The target is the ribonuclease VapC from Acidobacteriota.

Target sequence: MSVGRKPSVSSPVVLDTSAIVALLDEEPGADLVRSVIFNAAISAVTLAEAYSILSKRGQDGIAALSEIRFAIEHVIPFTEDQAETAGALRGPTKHAGLSLGDRACIALAIALGVELYTADRIWATLNLPCTIKLIR

Starting nanobody sequence: QVQLQESGGGLVQPGGSLRLSCAASGSTDSIINMGWYRQAPGKQREQVATIASDGSTIYADSVKGRFTISRDNAKNTVYLQMNSLKPEDTAVYYCNAGWRLPSYRTADSWGQGTQVTVSS

In silico complex, binder last:
Amino acid sequence: MSVGRKPSVSSPVVLDTSAIVALLDEEPGADLVRSVIFNAAISAVTLAEAYSILSKRGQDGIAALSEIRFAIEHVIPFTEDQAETAGALRGPTKHAGLSLGDRACIALAIALGVELYTADRIWATLNLPCTIKLIR
Amino acid sequence: QVQLQESGGGLVQPGGSLRLSCAASGSTDSIINMGWYRQAPGKQREQVATIASDGSTIYADSVKGRFTISRDNAKNTVYLQMNSLKPEDTAVYYCNAGWRLPSYRTADSWGQGTQVTVSS
């Protein structure tokens, strides 16, 4: 049974790394991410990936991410239950090249029962056990 | 294999409070989250609040600061404390549990729904 409305500006969502980067770089889809970011959750693993990407931009990248971090409602630890889910997702997603970090993000969306926002179109093709929302 | 039983709905004046309860039974060790959704007439069902197995909570913007979800793990029961109720909170409220199937798959169980009406 599907839920009635997911997502909306009032509903919580999960963002992956590509959605975070799209907002920071003002890519197509940034406005959608901006509209939901104050009720968004991200995995601690996603935060680590974002910091890793932006650290190559020096102090300006880190400062920009820190401001976005302030806007994000929840950063959720990666738990043993989520790790089990992420591990189980390896087989079904290996052909699409999803990393452990990608699977950790998906595991969080499953754990919270929310839609996952991403710029990566291949995720929408994978028949995942969470609803994928493309930001562009 | 997860069954849900809701209670606690009713009629209340604006500014009032209600507490909803939802008890889970069956394969409760497989539950990964529980939460509350609502559906007003002519609208799509929306997520109100969810509590994950690790205790993390999320809320719809429209209820933040007014509603609190909590869980009694010993009783496999979740509660929704609804304070400062407004007419726009009028809806049928449904309990939901997400739970693990073998492999990476999941299923949802839903309660029957309980009416909450906020009227002046």

All structures here, and all verdicts on whether a change strengthens, weakens or maintains binding, come from computation rather than measurement.

## Trial 1: S53->P + T57->E

Both changes lie in the binder's CDR2 loop, where S53 hydrogen-bonds to target D81 and T57 grazes target H74. The pair is predicted to diminish binding, so the starting design remains the parent, the best design so far. No reliable complex emerges. Proline removes a hydroxyl and restricts the backbone, which may unsettle the loop, but this trial cannot separate the two changes.

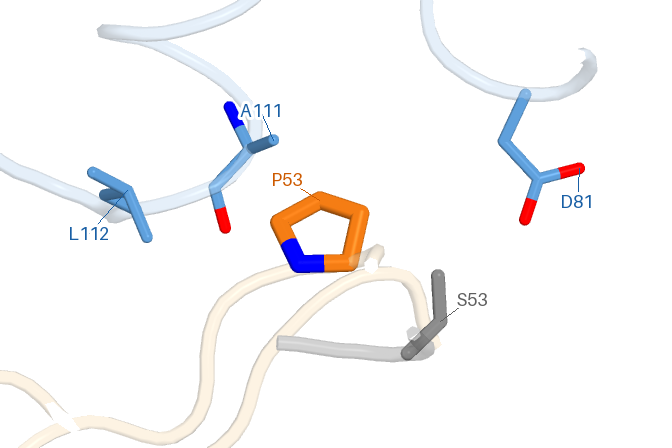
S53->P overlaid on the parent's pose, with the old side chain gray, the new one orange, and target D81, A111 and L112 blue. Only one of the repeated predictions is pictured each time, with dashes for its possible hydrogen bonds; a bond that most other predictions lack is treated as absent in the text.

## Trial 2: T50->I + S103->D

T50 in CDR2 lightly touches target L112, and S103 in CDR3 just reaches target A88. This variant is predicted to bind worse and is dropped. Its placement on the target is uncertain. Extra bulk or a missing hydroxyl at position 50 could be responsible, as could the new charge at 103.

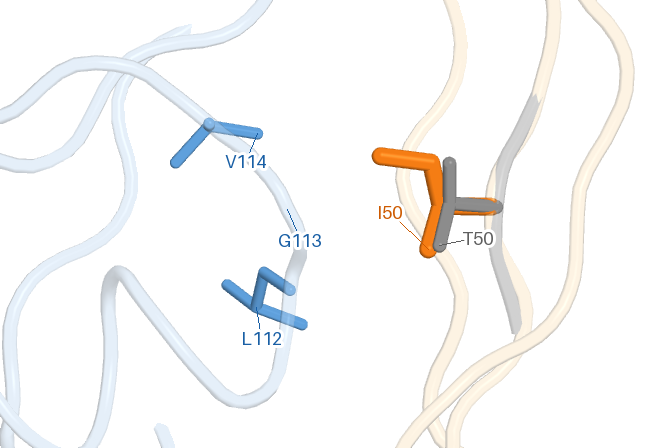
T50->I overlaid on the parent's pose, beside target L112, G113 and V114.

## Trial 3: T50->W

Binder T50, with its marginal contact to target L112, now changes alone. Tryptophan is predicted to diminish binding, and threonine stays. There is no dependable pose to inspect, but the large indole ring probably needs more room than this site offers.

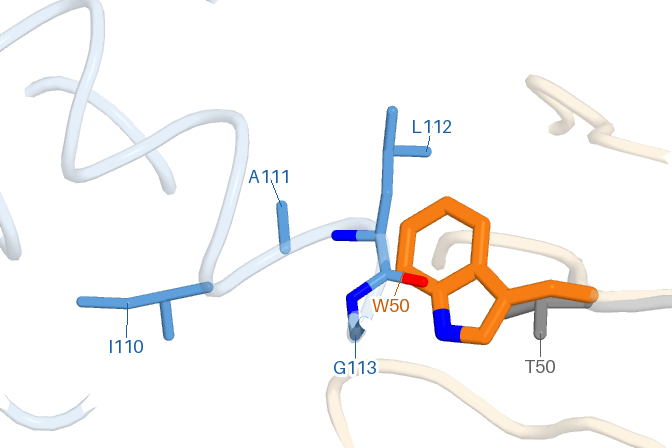
T50->W overlaid on the parent's pose, with target residues I110 through G113.

## Trial 4: D54->E + I58->T

In CDR2, D54 rests against target T79, and I58 against target P12 and L112. The result is predicted to bind worse than the parent, and neither change is kept. No convincing arrangement is found. Threonine offers less hydrophobic surface to two nonpolar partners, while glutamate pushes a charge farther out; either might hurt.

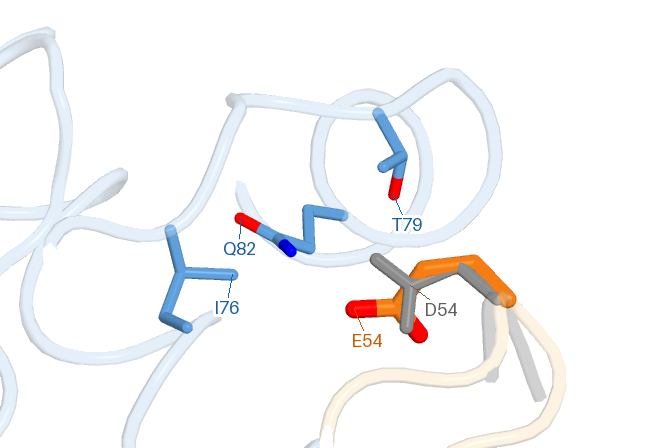
D54->E overlaid on the parent's pose, near target I76, T79 and Q82.

## Trial 5: Y59->L + S103->V

Y59 in CDR2 hydrogen-bonds through its backbone to target N39, while binder S103 brushes target A88. Together the changes are predicted to boost binding, and the variant becomes the parent.

L59 only grazes target P12, and V103 has no lasting contact. Elsewhere, binder N33 now packs against target L112, binder T50 hydrogen-bonds to that residue's backbone, and the backbone of framework Q47 bonds to target S11. Framework K64 loses its bond to target N39. The benefit may therefore be indirect, arising from how the whole nanobody sits.

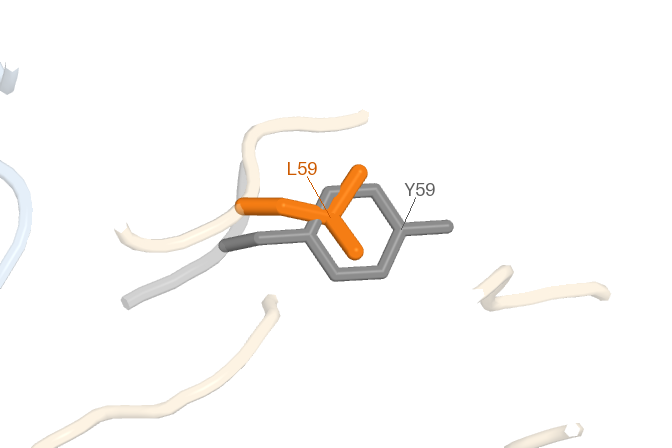
Y59->L, with no target residue near enough to be drawn.

## Trial 6: S53->T + Y104->T

In this parent, S53 only skims target D81, and Y104 in CDR3 leans on target P92. The variant is predicted to bind better, so both threonines carry forward.

T53 keeps the faint D81 contact, and T104 just reaches target P129. Binder D54 gains a hydrogen bond to target Q82, while I32 in CDR1 stops packing against target I110. A small repositioning may favor CDR2, though neither change can take the credit alone.

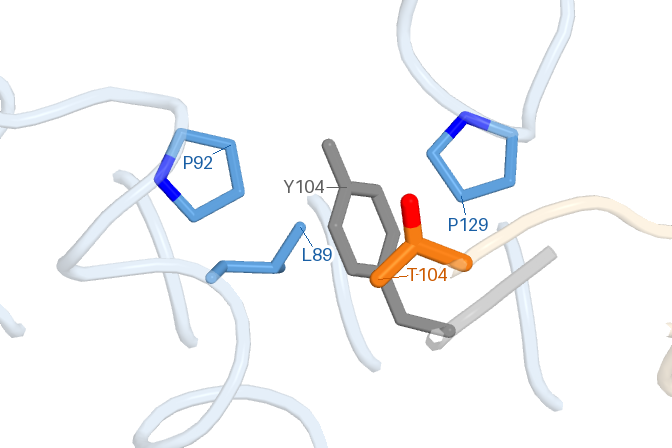
Y104->T with target L89, P92 and P129.

## Trial 7: T50->N + I58->L

Binder T50 now packs against target L112 and hydrogen-bonds to its backbone. Binder I58 sits among target P12, A41, H74 and L112. Changing both is predicted to diminish binding sharply, and the parent stands. Without a trustworthy pose, two explanations remain: asparagine may fail to reproduce threonine's compact fit, or leucine's different branching may disturb the packing.

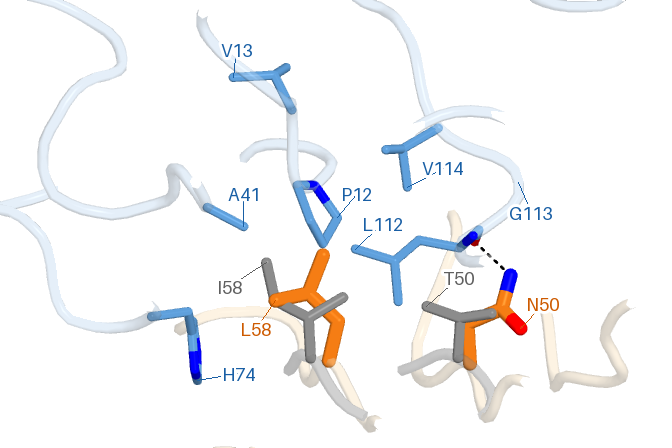
T50->N + I58->L with target P12, A41, H74, L112 and their neighbors.

## Trial 8: I58->L

This trial isolates the change at binder I58, which contacts target P12, A41, H74 and L112. Leucine alone is predicted to boost binding and joins the parent.

L58 packs against the same four residues, and binder D54 loses its bond to target Q82, so the contacts do not explain the gain. Leucine may simply fit this largely nonpolar patch more comfortably. The comparison points to T50->N as the damaging change in trial 7, at least alongside L58.

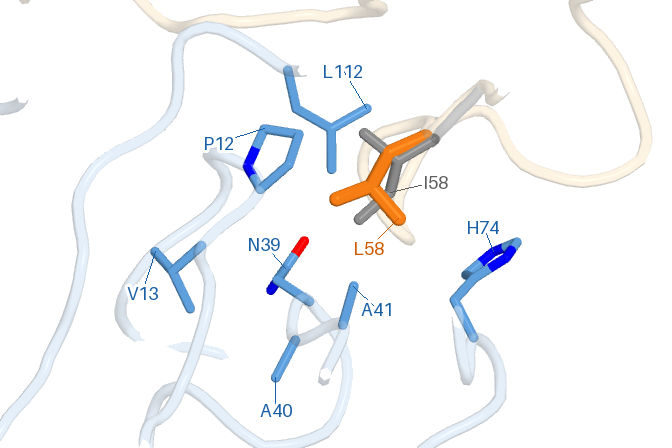
I58->L among target residues including P12, A41, H74 and L112.

## Trial 9: T57->E + A107->S

Binder T57 has glancing contacts with target H74 and I76, while A107 in CDR3 has no steady partner. With both replaced, the design is predicted to bind better and becomes the parent.

E57 brushes target I76 and L112, and S107 makes no consistent contact. Binder D54 regains its hydrogen bond to target Q82 and packs against target D81, despite their like charges. The gain may thus come through D54. Because E57 is acceptable here, proline becomes the likelier culprit in trial 1, although the parents differ.

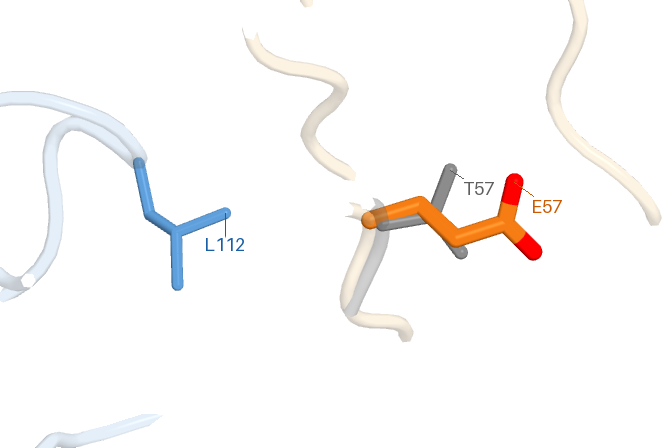
T57->E beside target L112.

## Trial 10: N33->I + S56->G

N33 in CDR1 hydrogen-bonds to the backbone of target I110 and A111 and packs against A111 and L112. S56 in CDR2 lightly touches target I76, Q82 and L112. The variant is predicted to bind far worse and is discarded. It cannot be placed with confidence. Isoleucine's side chain cannot make hydrogen bonds, and glycine may loosen CDR2, so both could contribute.

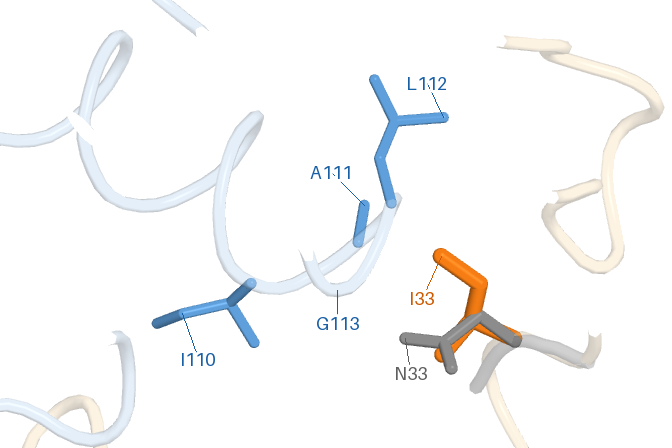
N33->I overlaid on the parent's pose, with target residues I110 through G113.

## Trial 11: N33->L

Here only binder N33 changes, the residue bonded to the backbone of target I110 and A111. Leucine is predicted to diminish binding greatly, so asparagine is retained. No reliable pose results. Leucine resembles asparagine in shape but lacks its amide, which suggests that nonpolar packing cannot replace the hydrogen bonds at the end of this target helix.

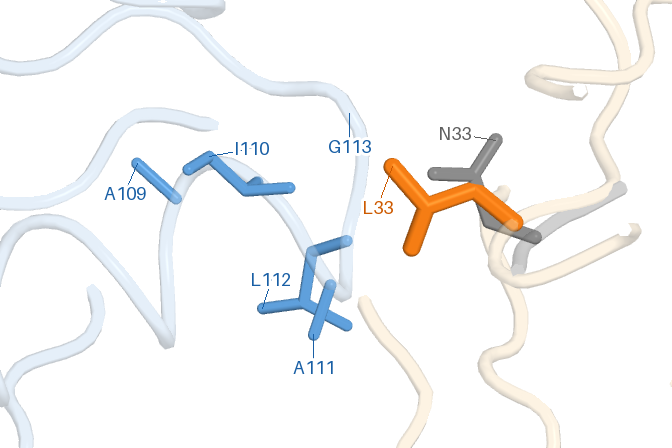
N33->L overlaid on the parent's pose, with target residues A109 through G113.

## Trial 12: N33->S + R100->H

Binder N33, which grips target I110, A111 and L112, changes together with R100, a CDR3 residue that grazes target T85. This design is predicted to bind much worse and is set aside. Its position on the target is unresolved. Serine is polar but probably too short to reproduce the amide's bonds, although a cost from H100 cannot be excluded.

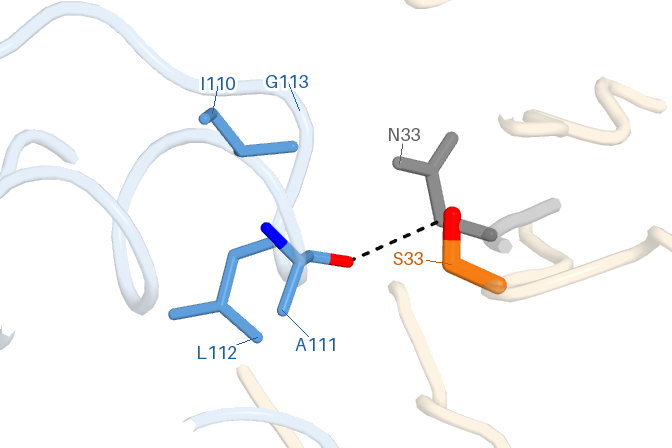
N33->S with target I110, A111, L112 and G113.

## Trial 13: E57->D + L59->D

In CDR2, E57 skims target I76 and L112, and L59 skims target P12. Binding is predicted to stay about the same, and the parent is kept. D57 preserves its predecessor's light contacts, while D59 brushes target P12 and H74. Both side chains seem peripheral, which would explain why even exchanging leucine for a charged residue matters little.

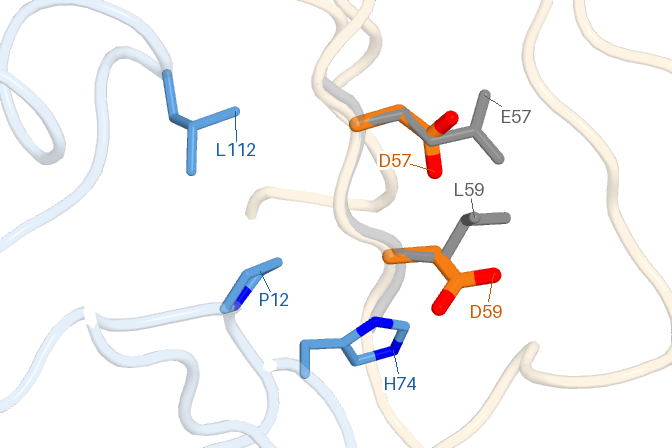
E57->D + L59->D with target P12, H74 and L112.

## Trial 14: T104->I

T104 in CDR3 now rests on target A88. The isoleucine variant is predicted to bind about as well as the parent and is not adopted. I104 packs against both A88 and L89 of the target. The added contact brings no evident benefit, and threonine's hydroxyl appears dispensable here.

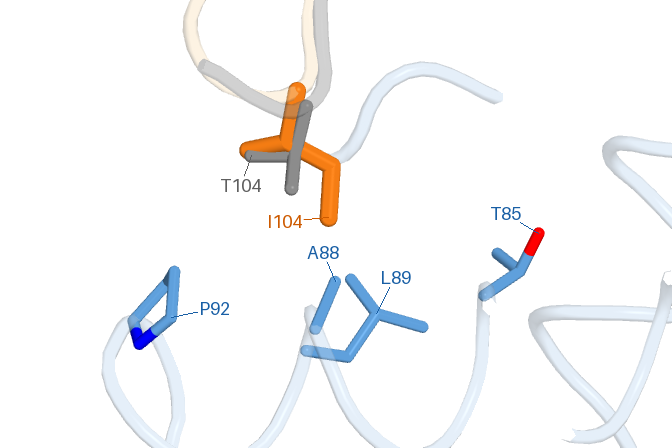
T104->I with target T85, A88, L89 and P92.

## Trial 15: A52->V + T104->L

A52 in CDR2 lies against target A111, and binder T104 against target A88. These changes are predicted to diminish binding severely, and neither is kept. No credible complex is obtained. Since position 104 has accommodated tyrosine, threonine and isoleucine, suspicion falls on valine crowding target A111, though that change is never tested alone.

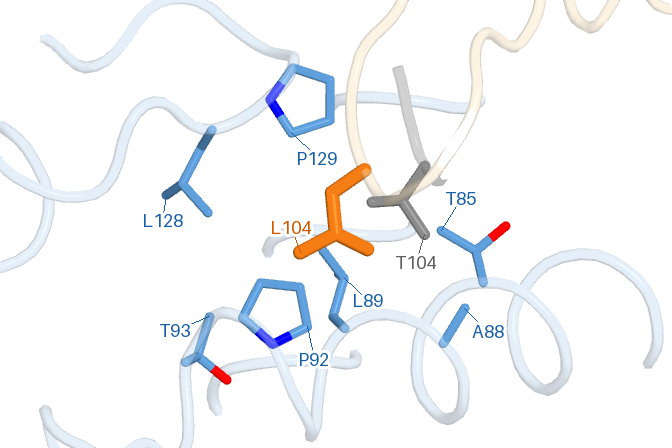
T104->L overlaid on the parent's pose, near target residues including A88, L89, P92 and P129.

## The final design and what the target wants

The best design comes from trial 9 and is predicted to bind far better than the start, with a confidently modelled interface. It carries S53->T + T57->E + I58->L + Y59->L + S103->V + Y104->T + A107->S.

Final sequence: QVQLQESGGGLVQPGGSLRLSCAASGSTDSIINMGWYRQAPGKQREQVATIATDGSELLADSVKGRFTISRDNAKNTVYLQMNSLKPEDTAVYYCNAGWRLPVTRTSDSWGQGTQVTVSS

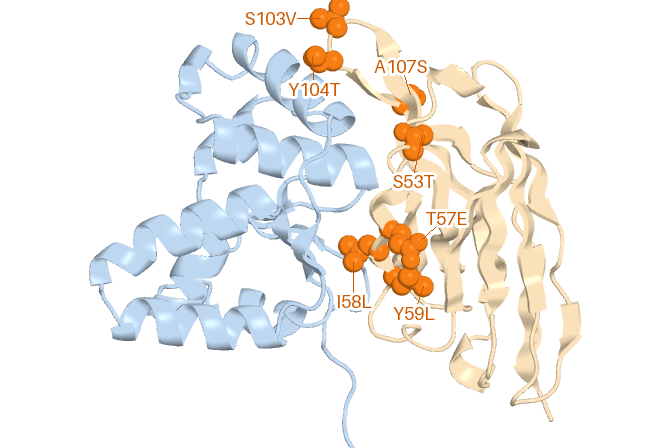
The final complex, with the target pale blue, the binder pale orange, and side chains that differ from the start as orange spheres.

The predictions favor a close fit around the target helix end formed by I110, A111 and L112. On the binder, this means asparagine at 33 and threonine at 50 to hydrogen-bond with the target backbone, probably a small residue at 52, and leucine at 58 against target P12, A41, H74 and L112.

Polar contacts surround this core in the model. Binder D54 bonds to target T79 and Q82. Framework E46, Q47 and D61 bond to target S10, S11 and N39, respectively, and framework K64 forms a salt bridge with target E73. CDR3 adds packing through T104 and T106, against target A88 and P129.

Binder positions 57, 59 and 104 appear to accept varied side chains. The predictions argue against losing the amide at 33 or putting anything larger than threonine at 50. With less certainty, because the evidence comes from paired changes, they also disfavor valine at 52, proline at 53 and threonine at 58.